The target is a bacterial FeoA domain-containing protein: MPLTKLETGGKARIAELSGERRYLSRITSIGLNVGCEIEMMQNVKSCPLLVYGRDTMIALNRAESDHILVEVL

The starting antibody Fv, numbered sequentially along each chain: VH: EVQLVQSGAEVKKPGASVKVSCKASGYTSTNYVIHWVRQAPGQGLEWIGYIAPKHNSGTYRRKFQGRVTMTADTSTSTVYMELSSLRSEDTAVYYCARLHDFEDDLAYWGQGTLVTVSS VL: DVQVTQSPSSLSASVGDRVTITCRSSQSLQMENGGDLLSWYLHKPGKAPQLLIYEASSRASGVPDRFSGSGSGTDFTLTISSLQPEDFATYYCQQGFAFPFTFGQGTKVEIK

A model of the two together, with the target as the first chain:
Amino acid sequence: MPLTKLETGGKARIAELSGERRYLSRITSIGLNVGCEIEMMQNVKSCPLLVYGRDTMIALNRAESDHILVEVL
Amino acid sequence: EVQLVQSGAEVKKPGASVKVSCKASGYTSTNYVIHWVRQAPGQGLEWIGYIAPKHNSGTYRRKFQGRVTMTADTSTSTVYMELSSLRSEDTAVYYCARLHDFEDDLAYWGQGTLVTVSS
Amino acid sequence: DVQVTQSPSSLSASVGDRVTITCRSSQSLQMENGGDLLSWYLHKPGKAPQLLIYEASSRASGVPDRFSGSGSGTDFTLTISSLQPEDFATYYCQQGFAFPFTFGQGTKVEIK
């Protein structure tokens, strides 16, 4: 499912990344690769997503995050 | 208006447990985690952990693993923090807190709950 | 764990003084895709902590403009440009970059 549908407190693994090459390069450079486990720390409509992954807090643009597919754990 | 209202002060003996409640209002409680922070007399602020209310699941600082349990009752928009095997150094004011909507900063705080552990 | 260390631990000042408090982090607090996750709080006995500054330099709603934050990476500063009677309190920095969240030891600002 898209990362934007993962509710606050949800835990998931990144299953697929799609979209523009620059976006994919940025997402993978911050450590959000396929197989990475994350927790949704805050998912409030109209706000950026706040996720915890790779032992750090990460803010993600919501529109871009529609291209991140996750498997709920 | 976002409000976090905590249960009243508690006096406990060493070895007992205490359960502090935090009732949320003014927002959808399942959309936000609740953090717990304490301050012992004469000391600074110490983060304990957080609970994700929708999943009724807590994440705790290593120091508190095995002694702390956080739970949620989403029907009443209330979270709880239970601390067991109390010692005198657990005497503190305990706060629940929530992040701001756009930031990961603790903008909303409960009024605090004094827990006193004495012989 | 990420440690944050404040300086000084306490200071004495008069109304109208410029006060500067520093916070140093054991590692960079800058997000790859955002700002620095360093906050400043004011705390008075018997009251909940009050958020003053978030993301190192952004003033929280309702906070007077005499409070300002600056710095990036590992070195951060809270400045009170002209101290007022209500500003005598303990100030804490806090990092929100990595769990566990950690606070500085506090800076007590006392009336001279």
């Amino acid at each position: 499912m898209p990362l934007t549908k993962l509710e606050t407190g949800g835990k998931a693994r990144i299953a697929e990344l799609s979209g523009e090459r620059r976006y994919l390069s940025r997402i993978t450079s911050i450590g959000l690769n396929v197989g990475c486990e994350i927790e949704m720390m805050q998912n409030v409509k109209s706000c950026p997503l706040l996720v915890y992954g790779r032992d750090t807090m990460i803010a993600l643009n919501r529109a871009e995050s529609d291209h991140i597919l996750v498997e709920v754990l | 208006e976002v409000q976090l209202v905590q249960s009243g002060a508690e006096v406990k003996k060493p070895g007992a447990s205490v359960k502090v409640s935090c009732k949320a209002s003014g927002y959808t409680s399942t959309n936000y985690v609740i953090h717990w922070v304490r301050q012992a007399p004469g000391q600074g602020l110490e983060w304990i952990g957080y609970i994700a209310p929708k999943h009724n699941s807590g994440t705790y600082r290593r120091k508190f693993q095995g002694r702390v349990t956080m739970t949620a009752d989403t029907s009443t928009s209330t979270v709880y923090m239970e601390l067991s095997s109390l010692r005198s150094e657990d005497t503190a004011v305990y706060y629940c807190a929530r992040l701001h909507d756009f930031e990961d900063d603790l903008a909303y705080w409960g009024q605090g709950t004094l827990v006193t552990v004495s012989s | 764990d990420v440690q944050v260390t404040q300086s000084p631990s306490s200071l004495s000042a008069s109304v109208g003084d410029r006060v500067t408090i520093t916070c140093r982090s054991s590692q960079s607090l800058q997000m790859e895709n955002g700002g620095d996750l360093l906050s400043w709080y004011l705390h008075k006995p018997g009251k909940a902590p009050q958020l003053l500054i978030y993301e190192a330099s952004s003033r929280a709603s309702g906070v007077p403009d005499r409070f300002s934050g600056s710095g990036s990476g590992t070195d951060f500063t809270l400045t009170i440009s002209s101290l007022q009677p209500e500003d005598f309190a303990t100030y804490y920095c806090q990092q929100g970059f990595a769990f566990p969240f950690t606070f500085g030891q506090g800076t007590k600002v006392e009336i001279k």

Every structure here is computed, and every change in binding is a model's prediction about the interface, not a measurement.

We begin with light F101D, and the predicted verdict is that binding is much worsened. In the starting design, this CDR-L3 phenylalanine rests against target M57. With aspartate there, the antibody cannot be placed on the target with any confidence. A plausible reading is that a small, charged side chain cannot support the local packing as a ring does. The start remains our working design.

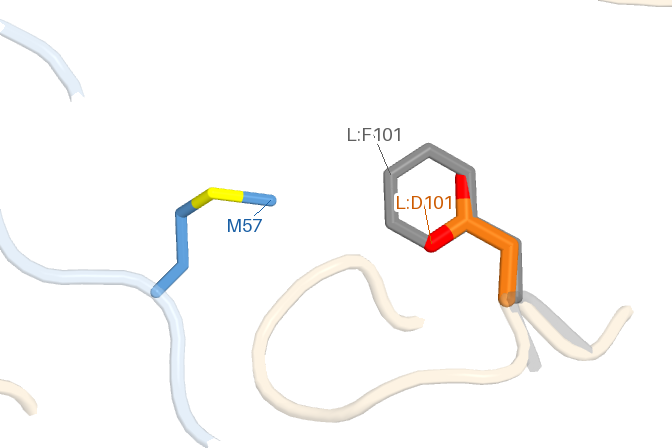
Light F101D near target M57, with the variant overlaid on the earlier pose, the old side chain in gray, the new in orange and the target's residues in blue. Here and below, any dashes link polar atoms that lie close in one sampled model; the discussion ignores those that don't recur across predictions.

Set against the working design, the light L37Q candidate is predicted to bind about as well. The CDR-L1 leucine touches target M57, while glutamine finds no lasting partner. Light F101 also loses touch with that methionine, but light M31 picks up target M57 and I58, which may compensate. We keep the leucine.

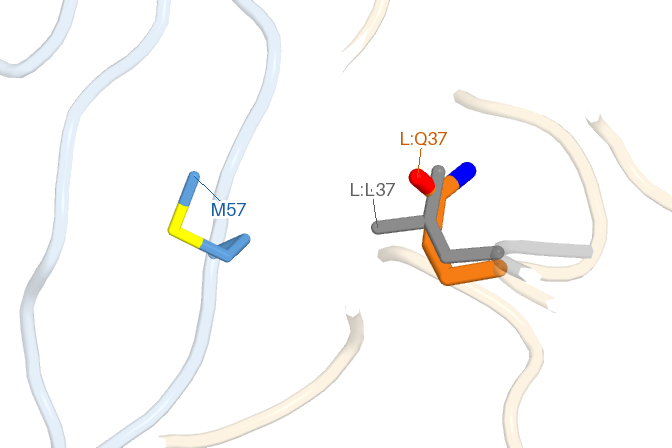
Light L37Q beside target M57.

The predicted effect of light F99W on binding is favorable. In CDR-L3, either ring lies against target M41, Y52 and M57, and the backbone hydrogen bond to target Y52 persists. Since the partners are unchanged, the contacts do not explain the gain, though the larger indole may cover this hydrophobic patch more fully. Tryptophan goes into the working design.

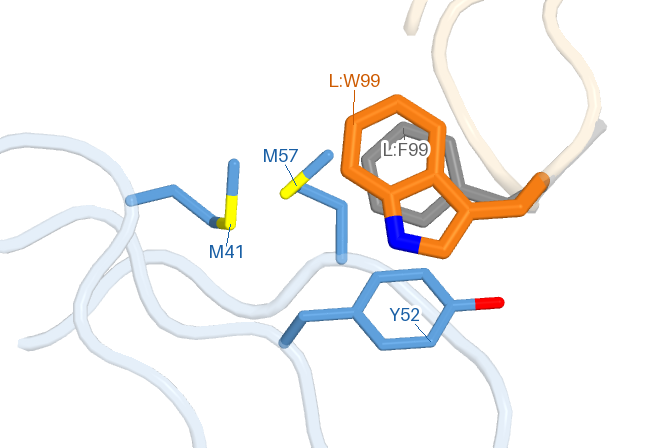
Light F99W with target M41, Y52 and M57.

The light F97R candidate is expected to bind the target far worse. This CDR-L3 phenylalanine leans on target T56, and its backbone hydrogen bonds to the backbone of target M57. With arginine, the antibody shifts, and the new residue only grazes target P48 and N61. Arginine could in principle make the same backbone bond, so the ring probably helps hold the loop in register with the target strand. Phenylalanine stays.

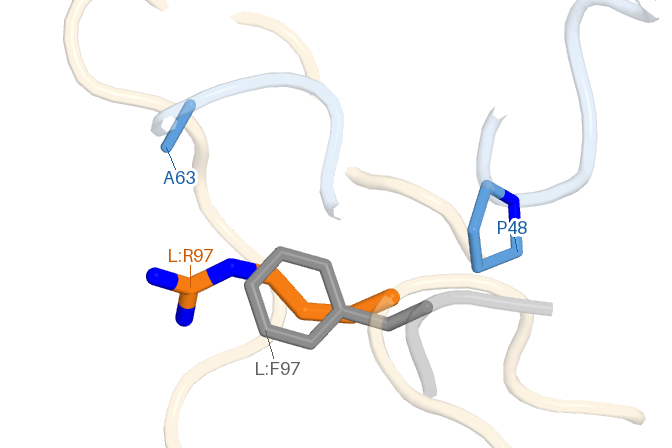
Light F97R with target P48 and A63, the earlier binder overlaid on the new pose.

With light N33E, the modelled complex seems about as tightly bound as before. Asparagine at this CDR-L1 position hydrogen bonds to the backbone of target A59. Glutamate instead lies against target R26 and forms a salt bridge with it, but also comes close to the negative charge of target E64. The attraction may be offset by that repulsion and the lost hydrogen bond. The edit is not carried forward.

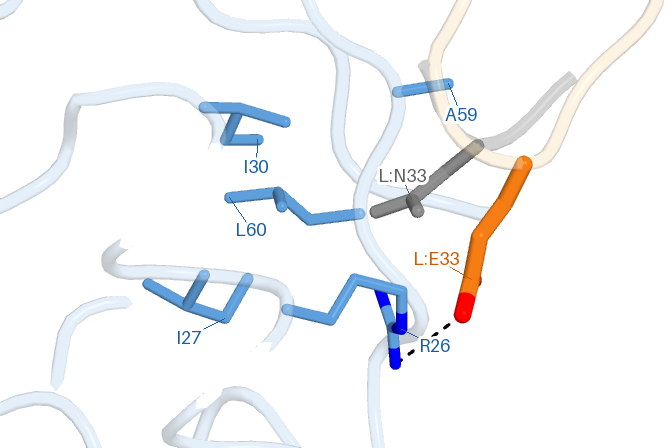
Light N33E among target R26, I27, I30, A59 and L60.

For light N33F, at the same position, the predicted verdict is improved binding. The hydrogen bond to target A59 goes again, but the ring settles against target Y23, the helix residues R26, I27 and I30, and L60 on a strand. This is a largely nonpolar surface, including the stem of the arginine, and burying it appears to be worth more than the polar contact. Light F33 joins light W99 in the working design.

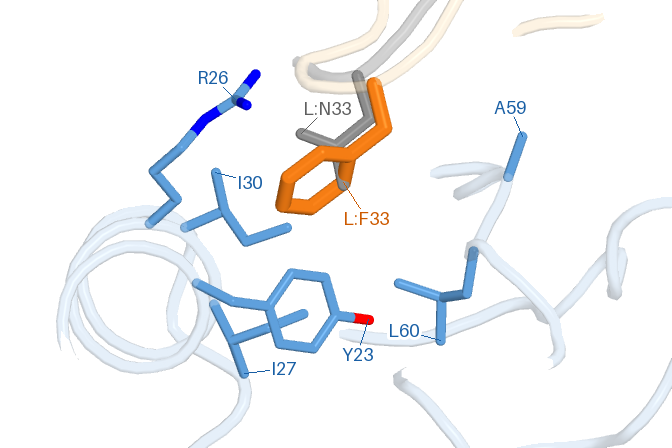
Light N33F among target Y23, R26, I27, I30, A59 and L60.

When we compare heavy H100T/light F101M with the working design, its computed binding is far inferior. In CDR-H3, threonine preserves the backbone hydrogen bond to target Q42. The new methionine, however, fails to maintain the ring's contact with target M57, and light E32 loses a backbone hydrogen bond to target R26. This fits a need for a ring at light 101, but either edit could be responsible, and we keep neither.

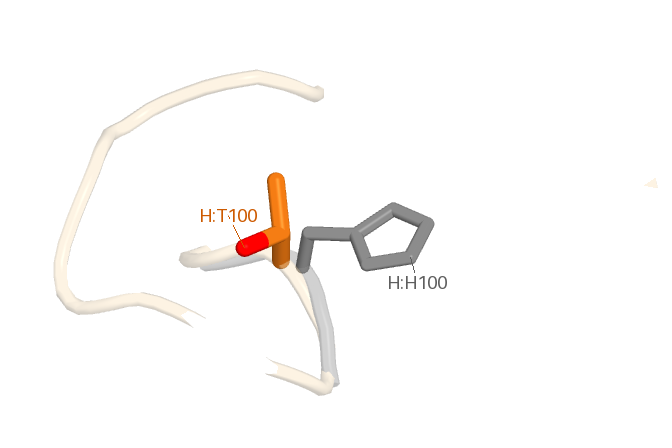
Heavy H100T, with no target residue near enough to be drawn.

The effect of heavy H55N on modelled binding is detrimental. The CDR-H2 histidine lies over target G9 and G10 and hydrogen bonds to the backbone of the latter. Asparagine bonds to the backbone of target G9 instead, and the packing disappears. Glycines leave the main chain exposed, so a flat ring probably suits this spot better than a small amide. We retain histidine.

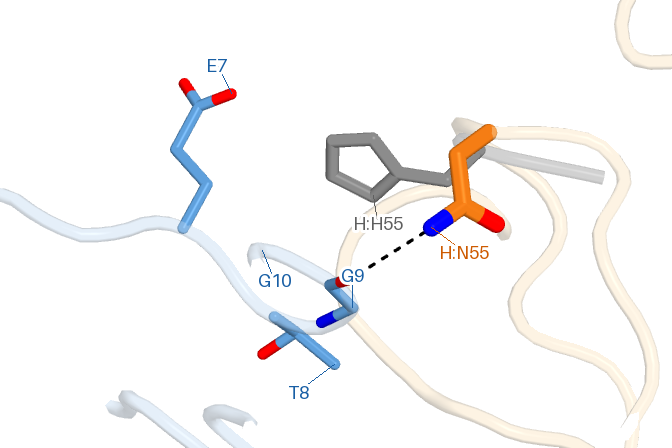
Heavy H55N beside target E7, T8, G9 and G10.

The light M31N candidate binds worse, according to the prediction. Methionine in CDR-L1 sits against target A59, whereas asparagine merely brushes target M57, I58 and A59. Elsewhere, heavy D101 loses contact with target V44. The shorter, polar side chain seems poorly matched to this hydrophobic stretch of strand, and the working design is unchanged.

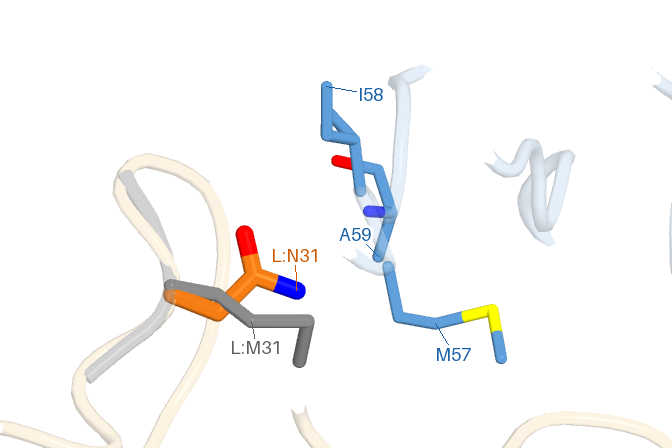
Light M31N along target M57, I58 and A59.

With heavy Y50L/light L37T, the predicted complex seems much more loosely bound. The CDR-H2 tyrosine normally hydrogen bonds to target E39 and presses against target E39 and M41. Now the antibody docks differently: its new leucine meets target L50, and light T37, away from target M57, only skims target K45 and R62. Losing the tyrosine's hydroxyl and ring is a plausible cause, but we cannot separate the edits. Both are dropped.

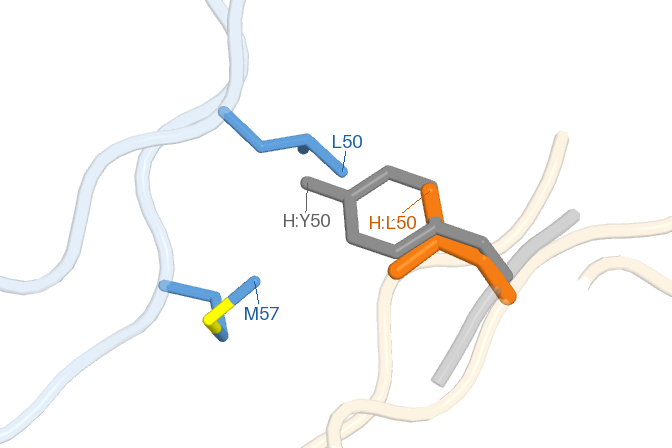
Heavy Y50L with target L50 and M57, the earlier binder overlaid on the new pose.

On heavy N31L/Y50N, the computed verdict is that binding is greatly worsened. Heavy N31, in CDR-H1, makes a backbone hydrogen bond to target T8, and heavy Y50 engages target E39 and M41, but neither replacement holds a consistent contact. The pose moves, separating heavy Y32 and H100 from target Q42 and undoing the packing of heavy K54 against target E7. Both candidates lacking the tyrosine fare badly, which implicates it without isolating it. We set this pair aside too.

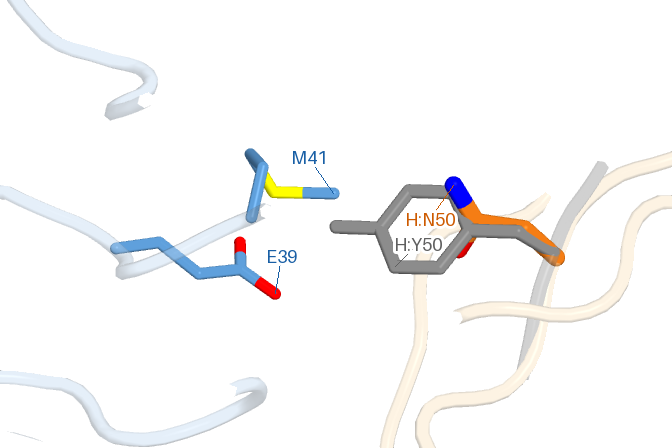
Heavy Y50N with target E39 and M41.

Next to the working design, heavy S57A is found to be far inferior in predicted binding. This CDR-H2 serine hardly reaches target G9, and alanine has no stable contact at all. Yet the pose shifts, heavy D101 leaves target V44, and light E32 loses its backbone hydrogen bond to target R26. The serine's own contact cannot account for so large an effect; perhaps its hydroxyl helps shape the loop. Serine stays.

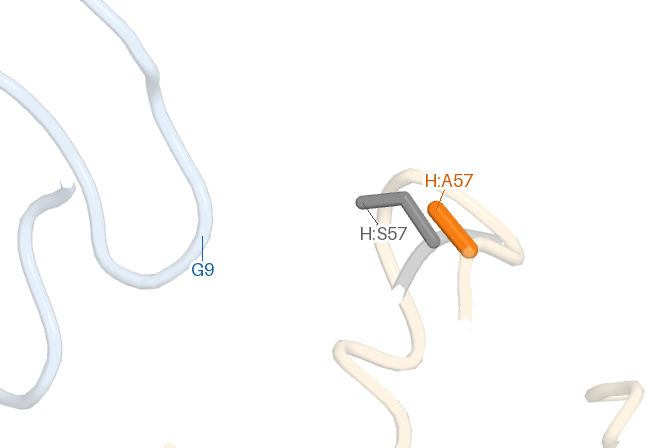
Heavy S57A near target G9.

The computed effect of heavy H55E is strongly detrimental to binding. Histidine offers packing over target G9 and G10 and a hydrogen bond to the backbone there. Glutamate yields no reliable pose, so we have no new contacts to read. It may pay both for removing the ring and for bringing a negative charge near target E7. Again we keep histidine.

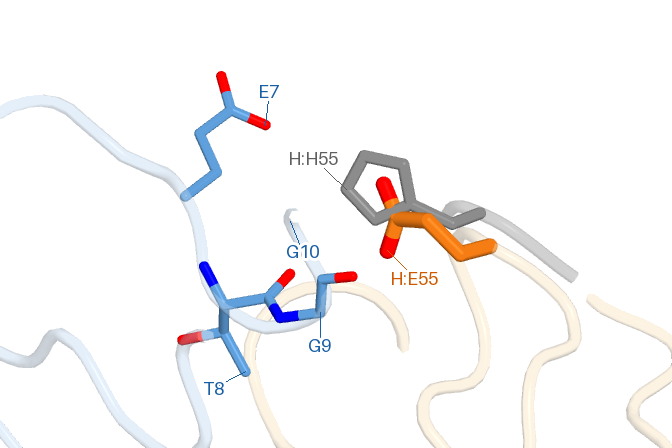
Heavy H55E with target E7, T8, G9 and G10.

The heavy Y32N/light F33Q candidate is expected to bind much worse. In CDR-H1, tyrosine covers target Q42 and V44, while asparagine just grazes target T8. In CDR-L1, glutamine trades the ring's packing against the helix for glancing contacts with target R26, A59, L60 and N61. The heavy chain also rearranges its contacts: for example, heavy A52 gains target G9 while heavy V33 loses target M41. Either missing ring could be costly, and neither edit is kept.

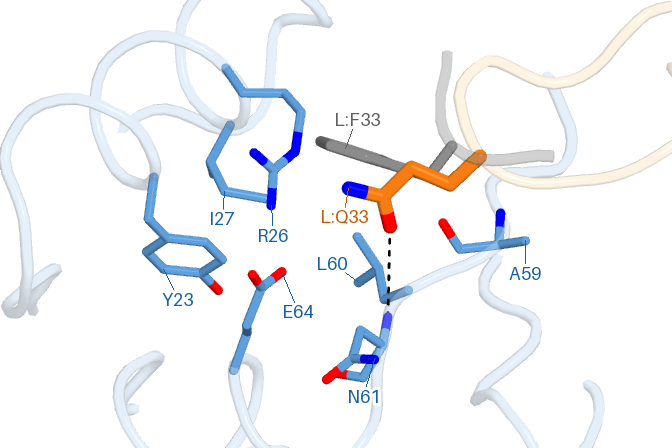
Light F33Q among target Y23, R26, I27, A59, L60, N61 and E64.

With heavy D104F/light W99F, the modelled complex seems more tightly bound. The CDR-H3 aspartate touches target L50 in the starting design, but has no dependable partner in the working design. Phenylalanine nestles among target Q42, P48, L50 and A59, and heavy F102 gains target P48, although heavy D101 lets go of target V44. Light 99 returns to its starting residue with the same partners. Filling a mostly nonpolar patch from heavy 104 is the likelier explanation, but that edit is not tested alone. Both edits enter the working design.

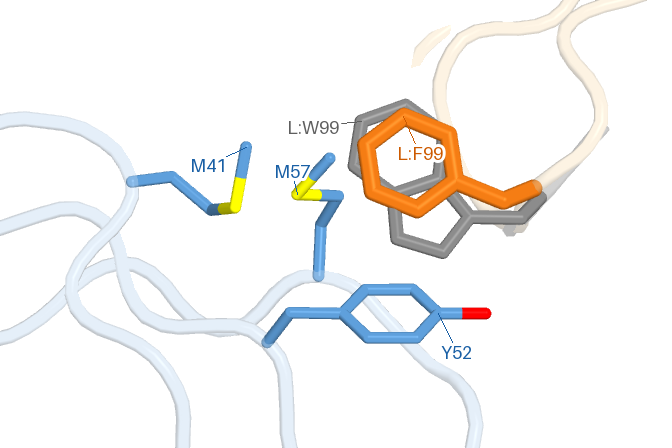
Light W99F with target M41, Y52 and M57.

For heavy H55Y, the predicted verdict is that binding holds roughly steady. In the current working design, histidine contacts target E7, G9 and G10 and hydrogen bonds to the backbones of target T8 and G10. Tyrosine keeps only the packing over the glycines. Taken with the asparagine and glutamate results, this suggests that the ring matters more than the particular hydrogen bonds. Histidine remains.

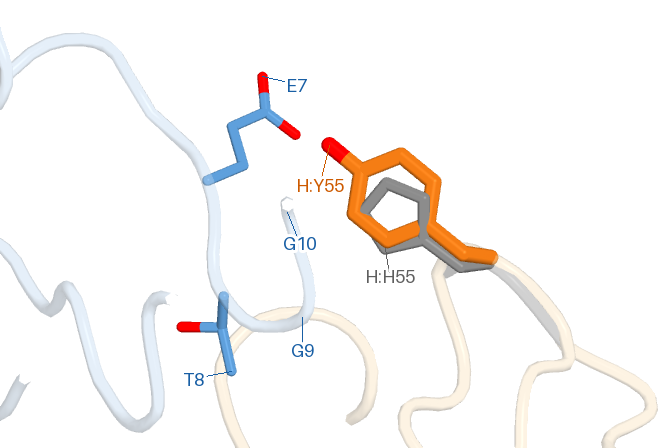
Heavy H55Y beside target E7, T8, G9 and G10.

The best design of the series therefore differs from the start by heavy D104F/light N33F. It is predicted to bind far better than the start, with a confidently modelled interface.

Its sequence is: VH: EVQLVQSGAEVKKPGASVKVSCKASGYTSTNYVIHWVRQAPGQGLEWIGYIAPKHNSGTYRRKFQGRVTMTADTSTSTVYMELSSLRSEDTAVYYCARLHDFEFDLAYWGQGTLVTVSS VL: DVQVTQSPSSLSASVGDRVTITCRSSQSLQMEFGGDLLSWYLHKPGKAPQLLIYEASSRASGVPDRFSGSGSGTDFTLTISSLQPEDFATYYCQQGFAFPFTFGQGTKVEIK

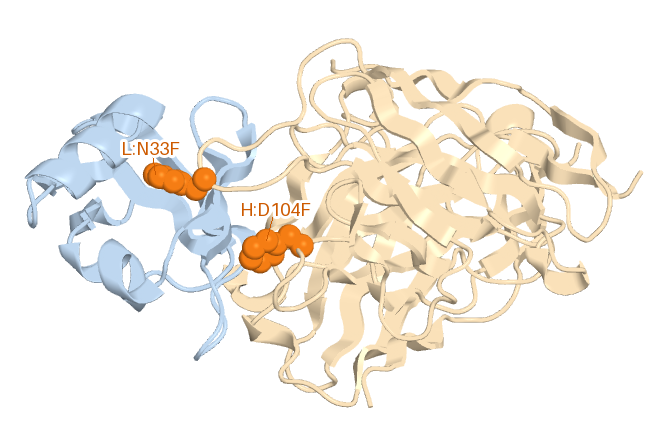
The whole final complex, with the target in pale blue, the binder in pale orange and the side chains from heavy D104F/light N33F as orange spheres.

So what does this target want from a binder? The predictions favor aromatic side chains over its nonpolar surfaces. That means phenylalanine at light 33, against the helix bearing target I27 and I30, and probably phenylalanine at heavy 104, over target P48 and L50. Around target M57, they favor phenylalanines at light 97 and 101, with methionine at light 31 reaching target A59. Light 99 takes either ring tried, with tryptophan ahead in the only direct comparison.

On the heavy chain, the predictions favor a flat ring at 55 over the target's glycines and serine at 57. Tyrosines at heavy 32 and 50 also look worth keeping, though that evidence comes from paired edits. The best design retains the salt bridge from heavy K54 to target E7 and the backbone hydrogen bonds from CDR-H3 to target Q42.

What the predictions disfavor is a charge in place of the ring at light 97, light 101 or heavy 55, and a short amide at light 31 or heavy 55. Glutamine at light 37 and a salt-bridging glutamate in place of asparagine at light 33 are tolerated, but bring no predicted gain.